# Antibody variants against a Streptomyces subtilisin inhibitor domain-containing protein

The target is a subtilisin inhibitor domain-containing protein from Streptomyces: MRFGSPHVGSGMNEKLETSGNKPYRLDLVCDSTDVRKVTVSLTREASKKEVDVTCAGTARKPPVRINFPAGPPVTMTVAPASGAPLGLVVWELKTLDPTNVQGCADEIVGC

The starting antibody Fv, numbered sequentially along each chain: VH: QITLKESGPTLVKPTQTLTLTCTFSGFSLTEPDIGVSWIRQPPGKALEWLALILVGDIKINNPSLKSRLTVTKDTSKNQVVLTMTNMDPVDTATYYCARVLGFSLIDYWGQGTLVTVSS VL: DIQMTQSPSSLSTSVGDRVTITCRASQGDEDDLAWYQQKPGKAPKLLIYEITKLRSGVASRFSGSGSGTDFTFTISSLQPEDVATYFCQQYHEYLQTFGQGTKLEIK

The two are predicted to dock like this:
């Protein structure tokens, strides 16, 4: 299990090591009163996906969750937000048992 | 060694406000993957999750009790405080605080404190 | 809300017997399922998380299995110290929910 909590105002650029033989789940949460959302960009080789993470949550919503297959490293980025807003983007990366997920594509999306 | 301990009144009258303090050691709420939950167990009934506090100021209450619950933290004292308003005899339960790892896995529990609500 | 339905509610069996307890989730929770042991007057103790993973220090006679919505907890050979109430928990949502428990006794 890997995790981090970079500041919204600073942005982030993380290289996720996603090798192995099991699919992964990335969970994302935004905690901020200064911004309503952050856009997280995931890049693996030529594939790119953008995901919006709302900076308000409820007990009935899980984190924003992205399932994807094992493979080359995934680069996760958030651009710095102008105006030096306060807040955190909190993320966690774990492996999943393949028998507990249906189909994993060869791309970032599709587990 | 990770420990949590609940403290507060054991007898509360109906309509009063319950305040419970969780004092913990062996971890800090400044860590991004650590939180504290409050859970209760009425006598002979299933456990019921009440609230969660995470890094930053993410505070999430059980929607069925949302207006009655307040959770605050004091990271310098290693404490989390639960406040529950308008207590009723049906709120009689053992109240636990617990460490949450990641976003939701409970891995260590306090011993619990029985709170009885009666006249 | 993900509701957990656990069975049986009580079980009486002999030392050395295999014990099986089941939980059903009202909707899928991926790997986010745990099993706890609670002895009378004591706090719950985490035994198994992510359906199948034993917590460090937990005896190998305990195991978990299942997928989708159907999950099973097993004690391969019941020991006297295993007398307790056992319950499952989903932690897929922030609104965590628990099975009602299975009281395990020895005949």
């Amino acid at each position: 299990m890997r995790f981090g909590s970079p500041h919204v105002g600073s942005g982030m650029n993380e290289k996720l090591e996603t090798s192995g033989n099991k699919p992964y789940r990335l969970d994302l949460v935004c905690d901020s009163t200064d911004v309503r959302k952050v856009t997280v960009s995931l890049t693996r080789e030529a594939s790119k996906k953008e995901v919006d993470v709302t900076c308000a949550g409820t007990a009935r919503k899980p984190p924003v969750r992205i399932n994807f297959p094992a493979g080359p490293p995934v680069t996760m980025t958030v651009a710095p937000a102008s105006g030096a807003p306060l807040g955190l983007v909190v993320w966690e990366l774990k492996t999943l048992d393949p028998t507990n997920v249906q189909g994993c594509a060869d791309e970032i999306v599709g587990c | 060694q990770i420990t949590l301990k609940e403290s507060g009144p054991t007898l509360v009258k109906p309509t009063q406000t319950l305040t419970l303090t969780c004092t913990f050691s062996g971890f800090s709420l400044t860590e991004p993957d650590i939180g504290v939950s409050w859970i209760r167990q009425p006598p002979g009934k299933a456990l019921e999750w009440l609230a969660l506090i995470l890094v930053g100021d993410i505070k999430i209450n059980n929607p069925s009790l949302k207006s009655r619950l307040t959770v605050t933290k004091d990271t310098s004292k290693n404490q989390v405080v639960l406040t529950m308003t308008n207590m009723d005899p049906v709120d009689t339960a053992t109240y636990y605080c617990a460490r949450v790892l990641g976003f939701s896995l409970i891995d260590y529990w306090g011993q619990g404190t029985l709170v009885t609500v009666s006249s | 809300d993900i509701q957990m339905t656990q069975s049986p509610s009580s079980l009486s069996t002999s030392v050395g017997d295999r014990v099986t307890i089941t939980c059903r989730a009202s909707q899928g929770d991926e790997d986010d399922l745990a099993w706890y042991q609670q002895k009378p007057g004591k706090a719950p103790k985490l035994l198994i998380y992510e359906i199948t993973k034993l917590r460090s220090g937990v005896a190998s006679r305990f195991s978990g299995s299942g997928s989708g919505t159907d999950f099973t907890f097993t004690i391969s050979s019941l020991q006297p110290e295993d007398v307790a109430t056992y319950f499952c928990q989903q932690y897929h949502e922030y609104l965590q929910t628990f099975g009602q428990g299975t009281k395990l006794e020895i005949k």

All structures and binding outcomes here are predicted by computer, not measured.

## The CDR-H3 tip and the light-chain loops

The first mutant is heavy-chain G102→S/F103→Q. In the parent, meaning the best design so far, G102 grazes target E92, while F103 rests against target D27, V29, P63 and V90. The result is a predicted loss. No reliable pose emerges, but polar glutamine probably covers the valines less well than an aromatic ring does, and the serine may also contribute.

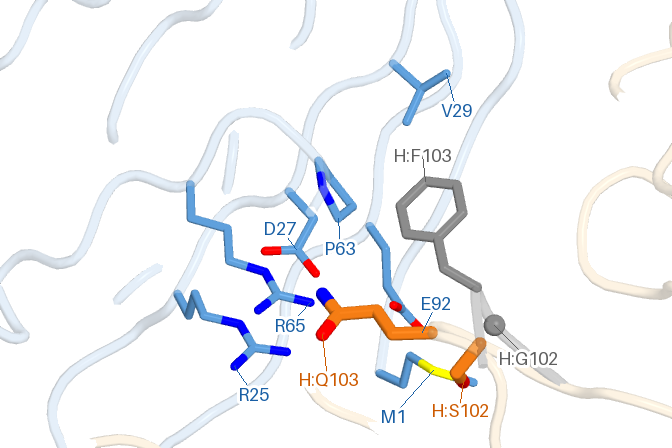
Heavy-chain G102→S/F103→Q on the parent's pose near target D27, V29, P63 and E92, with old side chains gray, new ones orange and target residues blue. Throughout, dashed lines are the polar contacts of just the one model drawn; the description keeps to bonds found in a majority of the models.

Light-chain D32→K replaces an aspartate that forms salt bridges with target R25 and K94. This mutant is expected to be a weaker binder. Its placement is uncertain, though a lysine facing those positive side chains would plausibly turn attraction into repulsion.

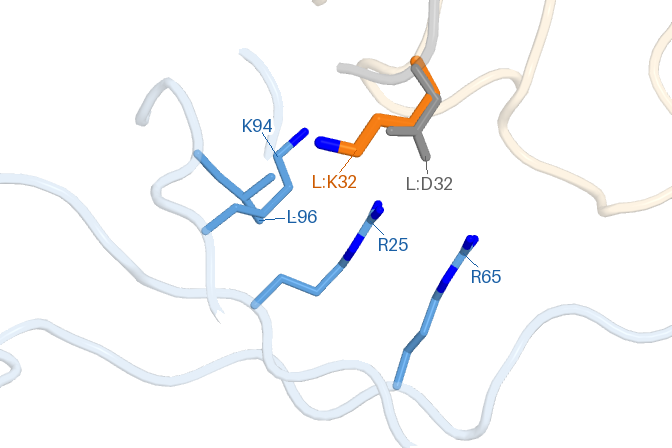
Light-chain D32→K on the parent's pose, beside target R25, R65 and K94.

In light-chain E93→D/Y94→F, the glutamate has no steady partner and the tyrosine lies against target P63. A predicted loss follows. Both changes are conservative, and without a dependable pose the contacts do not explain it.

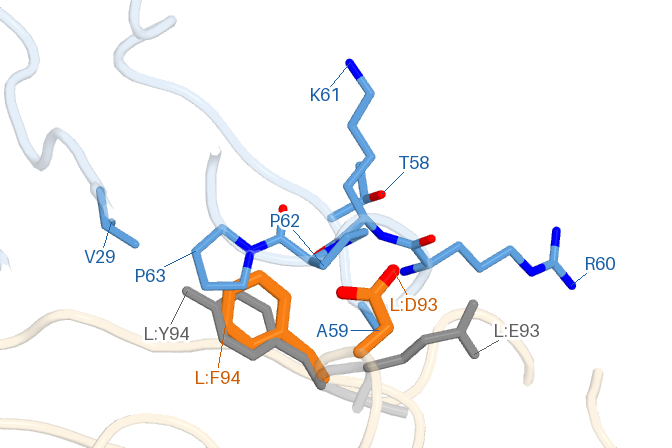
Light-chain E93→D/Y94→F on the parent's pose, near target R60, K61, P62 and P63.

Light-chain Y91→E/H92→I alters the surroundings of target R65, which Y91 brushes and H92 hydrogen-bonds through both backbone and side chain. Binding is expected to weaken. The new contacts are unresolved. Isoleucine cannot make histidine's side-chain hydrogen bond, but either mutation could be responsible.

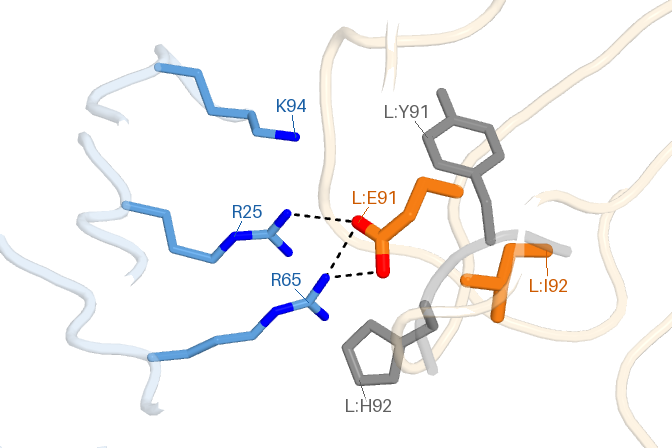
Light-chain Y91→E/H92→I with target R25, R65 and K94.

Heavy-chain F103→S/light-chain Y94→R replaces rings that both touch target P63, with F103 also covering target D27, V29 and V90. The pair gives a predicted loss. The mutant cannot be placed reliably, and lost nonpolar packing is a reasonable guess at the cause.

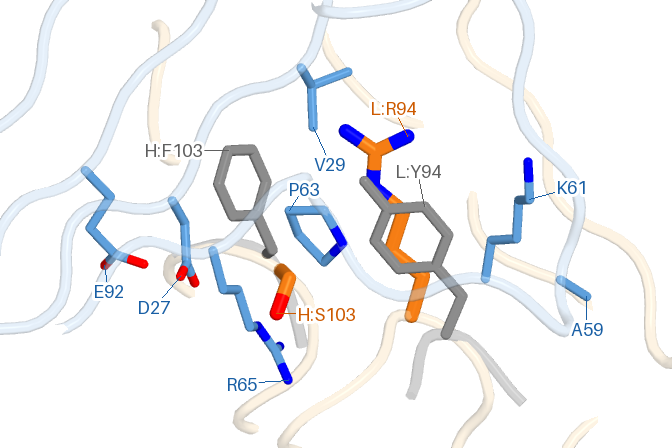
Heavy-chain F103→S/light-chain Y94→R on the parent's pose, near target D27, V29 and P63.

## CDR-H1 and CDR-L3

Heavy-chain D33→H changes a residue lying against target F3. This is a predicted gain, and the mutant becomes the parent. Histidine touches the same F3, so the benefit likely comes from offering a phenyl ring another ring in place of a charged carboxylate.

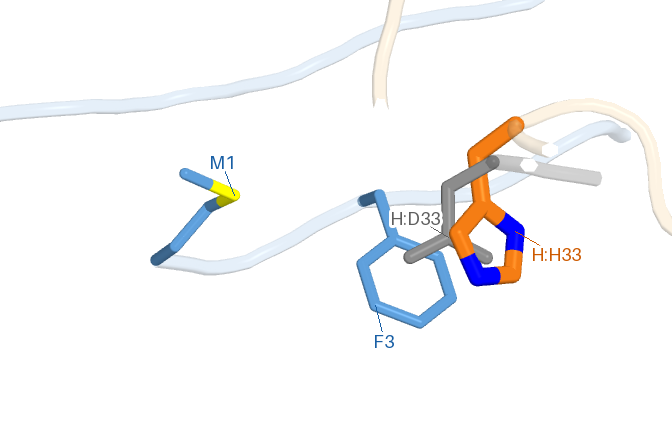
Heavy-chain D33→H beside target M1 and F3.

Heavy-chain H33→D/light-chain H92→Y returns aspartate to the position beside target F3 and replaces the histidine bonded to target R65. The predicted loss is large, and no trustworthy pose results. Undoing the previous gain probably contributes, but the tyrosine's share cannot be separated out.

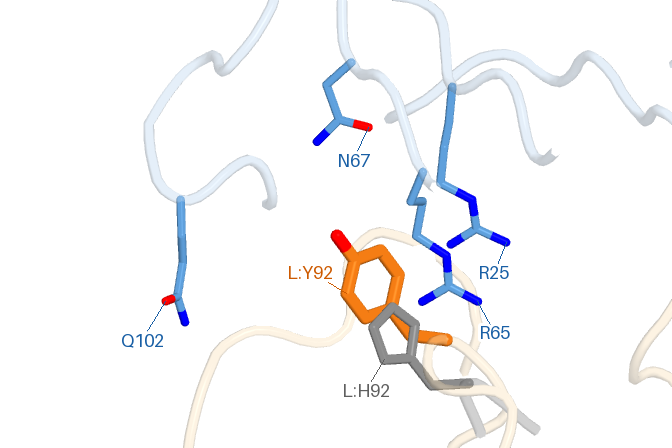
Light-chain H92→Y with target R25, R65, N67 and Q102.

Light-chain H92→Y/L95→P makes the same change beside target R65, now with a mutation at a leucine that has no lasting target contact. This mutant is expected to be a much stronger binder and becomes the parent. Y92 keeps the backbone hydrogen bond and packing with R65, and its side chain bonds to target Q102, while P95 skims target R60. Light-chain D32 adds a salt bridge to R65, and heavy-chain F103 reaches target W91 and E92. Proline may shape the loop to accommodate tyrosine, although neither mutation is tested alone.

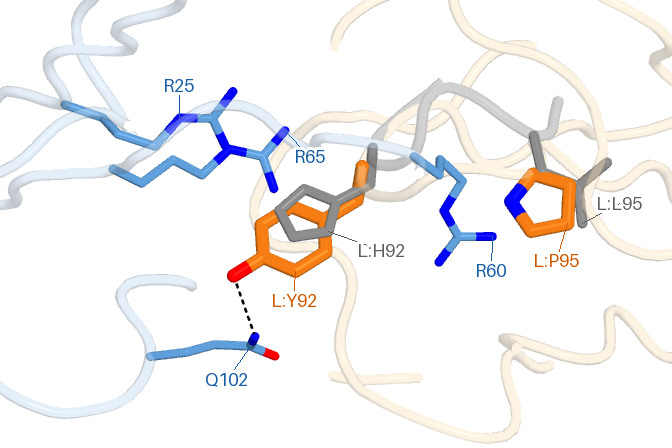
Light-chain H92→Y/L95→P with target R25, R60, R65 and Q102.

## CDR-H3 and the target's strands

Heavy-chain F103→Y/light-chain Y91→K adds a hydroxyl to the ring covering target D27, V29, V90, W91 and E92, and replaces the tyrosine that brushes target R65. A large loss is predicted. With no settled pose, the cause stays open: the hydroxyl may be costly to bury, or the lysine may repel R65.

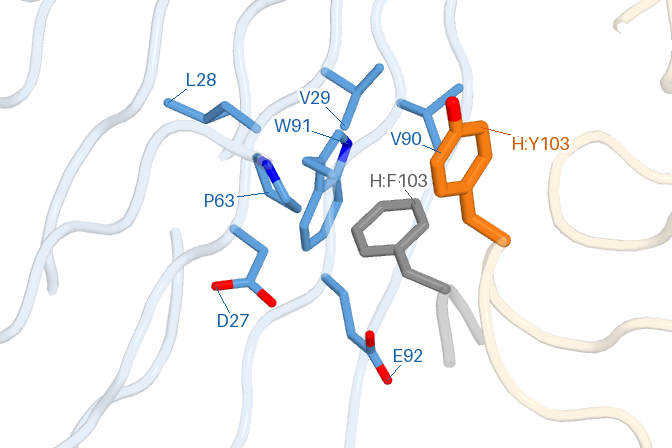
Heavy-chain F103→Y among target D27, V29, V90, W91 and E92.

Heavy-chain L101→Y enlarges a residue that makes no consistent contact with the target. Predicted binding is essentially unchanged, and the parent stays. The tyrosine reaches target M1, but touching a chain end, which is often mobile, may be worth little.

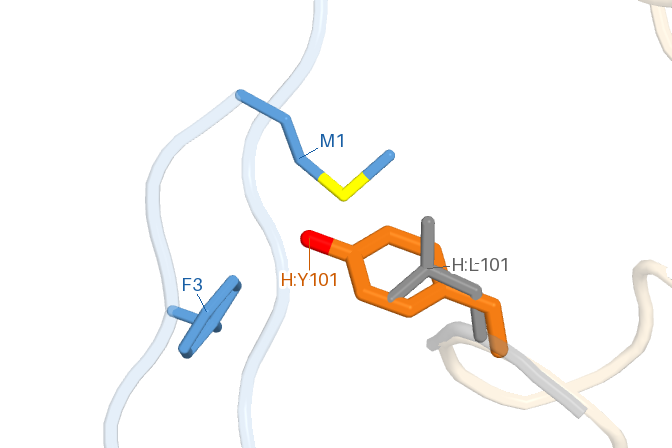
Heavy-chain L101→Y near target M1 and F3.

Heavy-chain F103→Y/light-chain P95→Q changes the ring over target V29 and V90, along with the proline skimming target R60. The mutant is expected to be a weaker binder. Y103 contacts target D27, V29, P63 and V90 and hydrogen-bonds to the V90 backbone, but no longer reaches W91 or E92, and Q95 finds no steady partner. The new hydrogen bond apparently fails to offset altered packing or a looser light-chain loop.

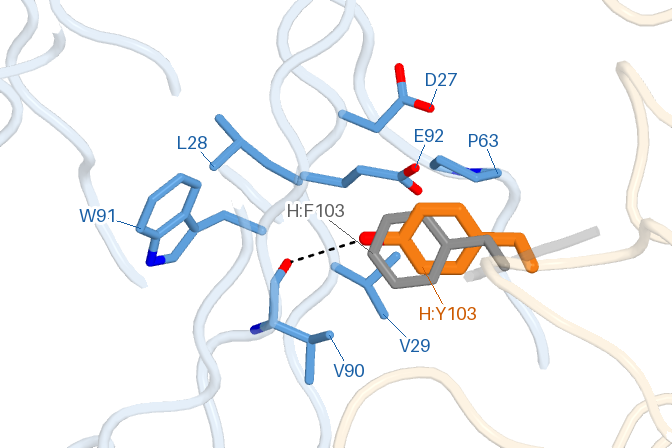
Heavy-chain F103→Y with target D27, V29, P63 and V90.

## CDR-L1 and CDR-H1

Light-chain E30→I removes a glutamate that forms a salt bridge with target R25, hydrogen-bonds to target N67 and the Q102 backbone, and lies against L96 and Q102. The outcome is a large predicted loss. Isoleucine holds no stable contact, and nearby light-chain G28 and D31 lose hydrogen bonds to target Q102 and D97, respectively. Although that D31 picks up R25, the glutamate seems to have organized a wider polar network.

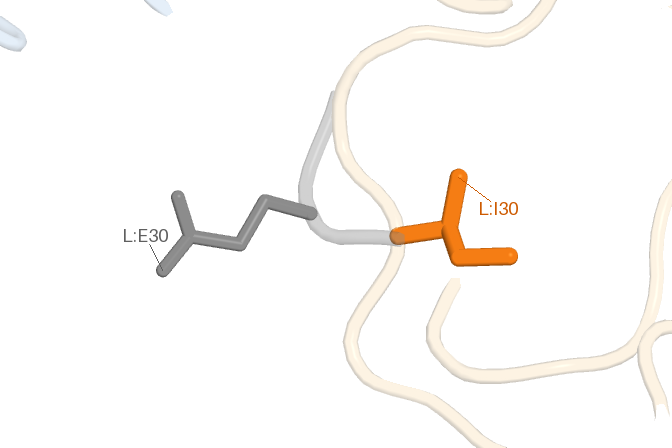
Light-chain E30→I, with the parent overlaid on the mutant's pose.

In heavy-chain P32→S/light-chain D31→E, the proline touches target F3, while the aspartate rests on target L96 and hydrogen-bonds to N100 and the D97 backbone. The prediction is about level, so the parent is kept. Serine only grazes target F3 and S5, and glutamate preserves the aspartate's contacts, which may be why the pair is tolerated.

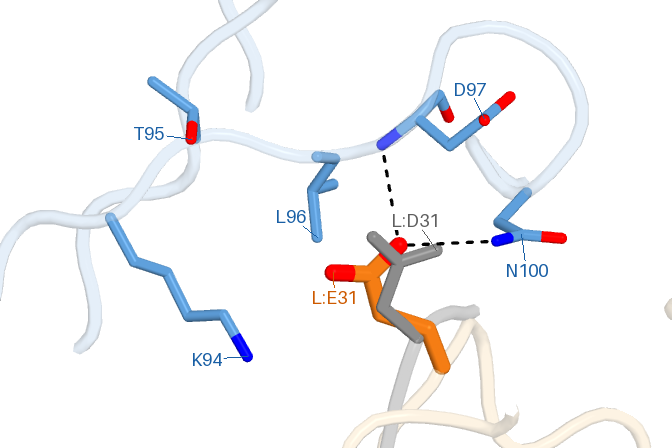
Light-chain D31→E beside target L96, D97 and N100.

Heavy-chain H33→W/light-chain E30→S replaces the histidine now contacting target F3 and E92, and the glutamate paired with target R25. A much weaker binder is expected. Tryptophan spreads over target F3, V90, W91 and E92, while serine makes only a backbone hydrogen bond to target N100. Losing the glutamate's network probably outweighs the added packing, though the tryptophan's own effect is unknown.

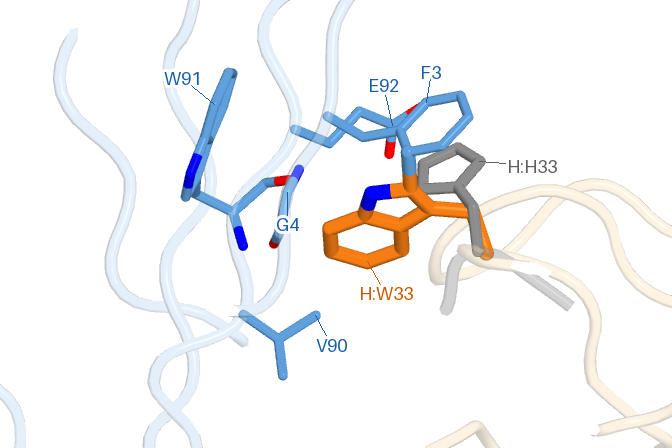
Heavy-chain H33→W with target F3, V90, W91 and E92.

## The target's basic patch and valine patch

Light-chain Y91→L/Y92→N removes the rings beside target R65, where Y91 makes glancing contact and Y92 both packs and hydrogen-bonds, also reaching target Q102. This brings a large predicted loss. The pose is uncertain, but the smaller side chains may leave the arginine poorly covered or unsettle the loop.

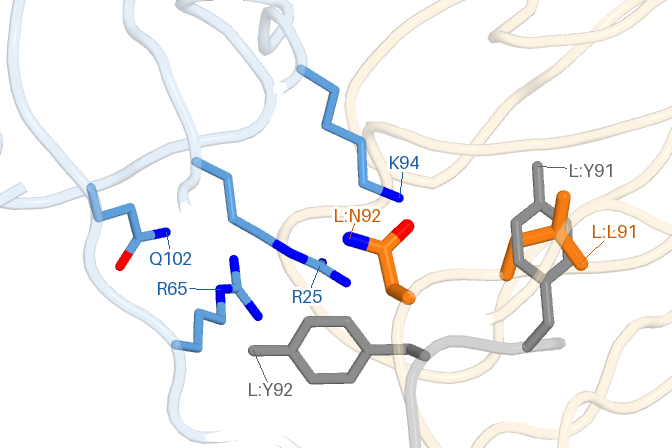
Light-chain Y91→L/Y92→N near target R25, R65, K94 and Q102.

Heavy-chain F103→R changes only the ring lying across target D27, V29, V90, W91 and E92. The mutant is expected to be a far weaker binder, and it has no reliable pose. Despite the acidic residues nearby, this site appears to favor a nonpolar ring over a positive charge.

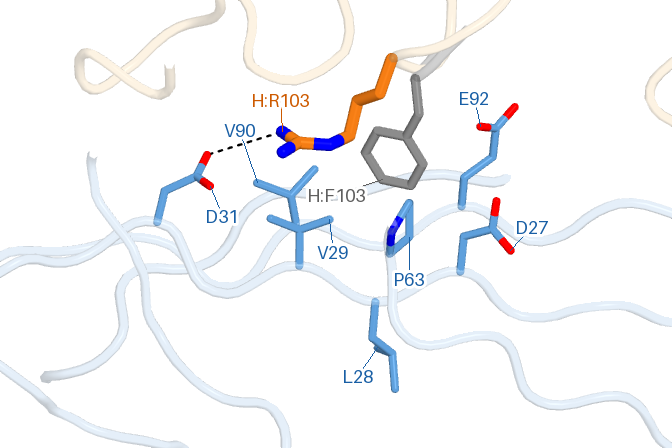
Heavy-chain F103→R among target D27, V29, V90 and E92.

Light-chain E30→Q keeps the shape but removes the charge of the residue engaging target R25, N67, L96 and Q102. The predicted loss is large. Glutamine makes just a hydrogen bond to R25, and light-chain G28 and Y92 lose their bonds to Q102. Such a close substitution suggests that the charge itself holds this network together.

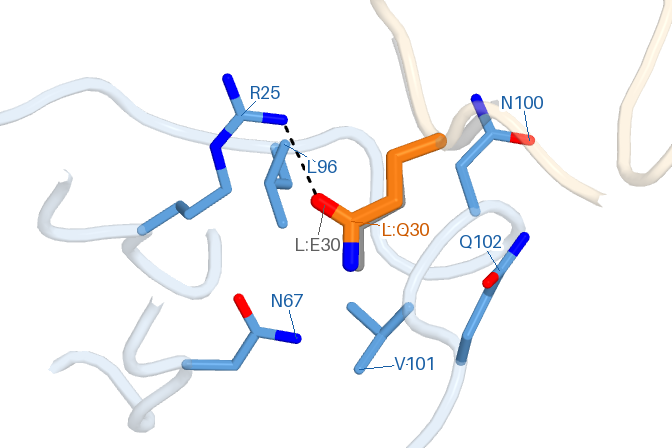
Light-chain E30→Q with target R25, N67, L96 and Q102.

Heavy-chain G56→I/L101→Y replaces a glycine that scarcely reaches target D31 and L88, and a leucine with no steady partner. The result is a predicted gain, and both mutations are kept. I56 settles against target V29, D31 and V90, while Y101 makes no lasting contact. Since L101→Y alone changes little, the isoleucine probably supplies the gain by covering more of the valine patch.

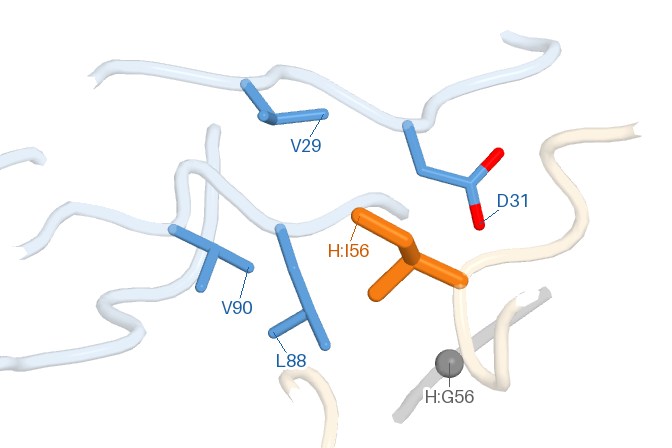
Heavy-chain G56→I with target V29, D31, L88 and V90.

## The whole interface

The best design carries heavy-chain D33→H/G56→I/L101→Y and light-chain H92→Y/L95→P. Its interface is modelled with confidence, and it is expected to be a much stronger binder than the start.

Its sequence is: VH: QITLKESGPTLVKPTQTLTLTCTFSGFSLTEPHIGVSWIRQPPGKALEWLALILVIDIKINNPSLKSRLTVTKDTSKNQVVLTMTNMDPVDTATYYCARVYGFSLIDYWGQGTLVTVSS VL: DIQMTQSPSSLSTSVGDRVTITCRASQGDEDDLAWYQQKPGKAPKLLIYEITKLRSGVASRFSGSGSGTDFTFTISSLQPEDVATYFCQQYYEYPQTFGQGTKLEIK

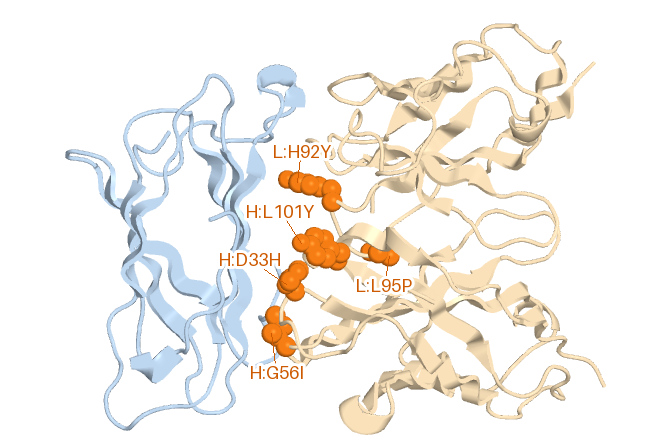
The final complex, with the target pale blue, the binder pale orange and side chains that differ from the start as orange spheres.

The predictions favor negative charge facing target R25, R65 and K94. Light-chain E30 and D32 supply it, joined by the untested E50. The neighboring light-chain D31 hydrogen-bonds to target D97 and N100 and appears to tolerate glutamate. Beside target R65, light-chain Y92 is favored in combination with P95.

Over target V29 and V90, the predictions favor nonpolar side chains: phenylalanine at heavy-chain 103 and, probably, isoleucine at heavy-chain 56. Against target F3, histidine at heavy-chain 33 is preferred to aspartate.

They argue against neutralizing light-chain E30, reversing the charge of light-chain D32, or making heavy-chain 103 polar or charged. Light-chain Y91 and Y94 are also safer kept, although the predicted losses there all come from paired mutations.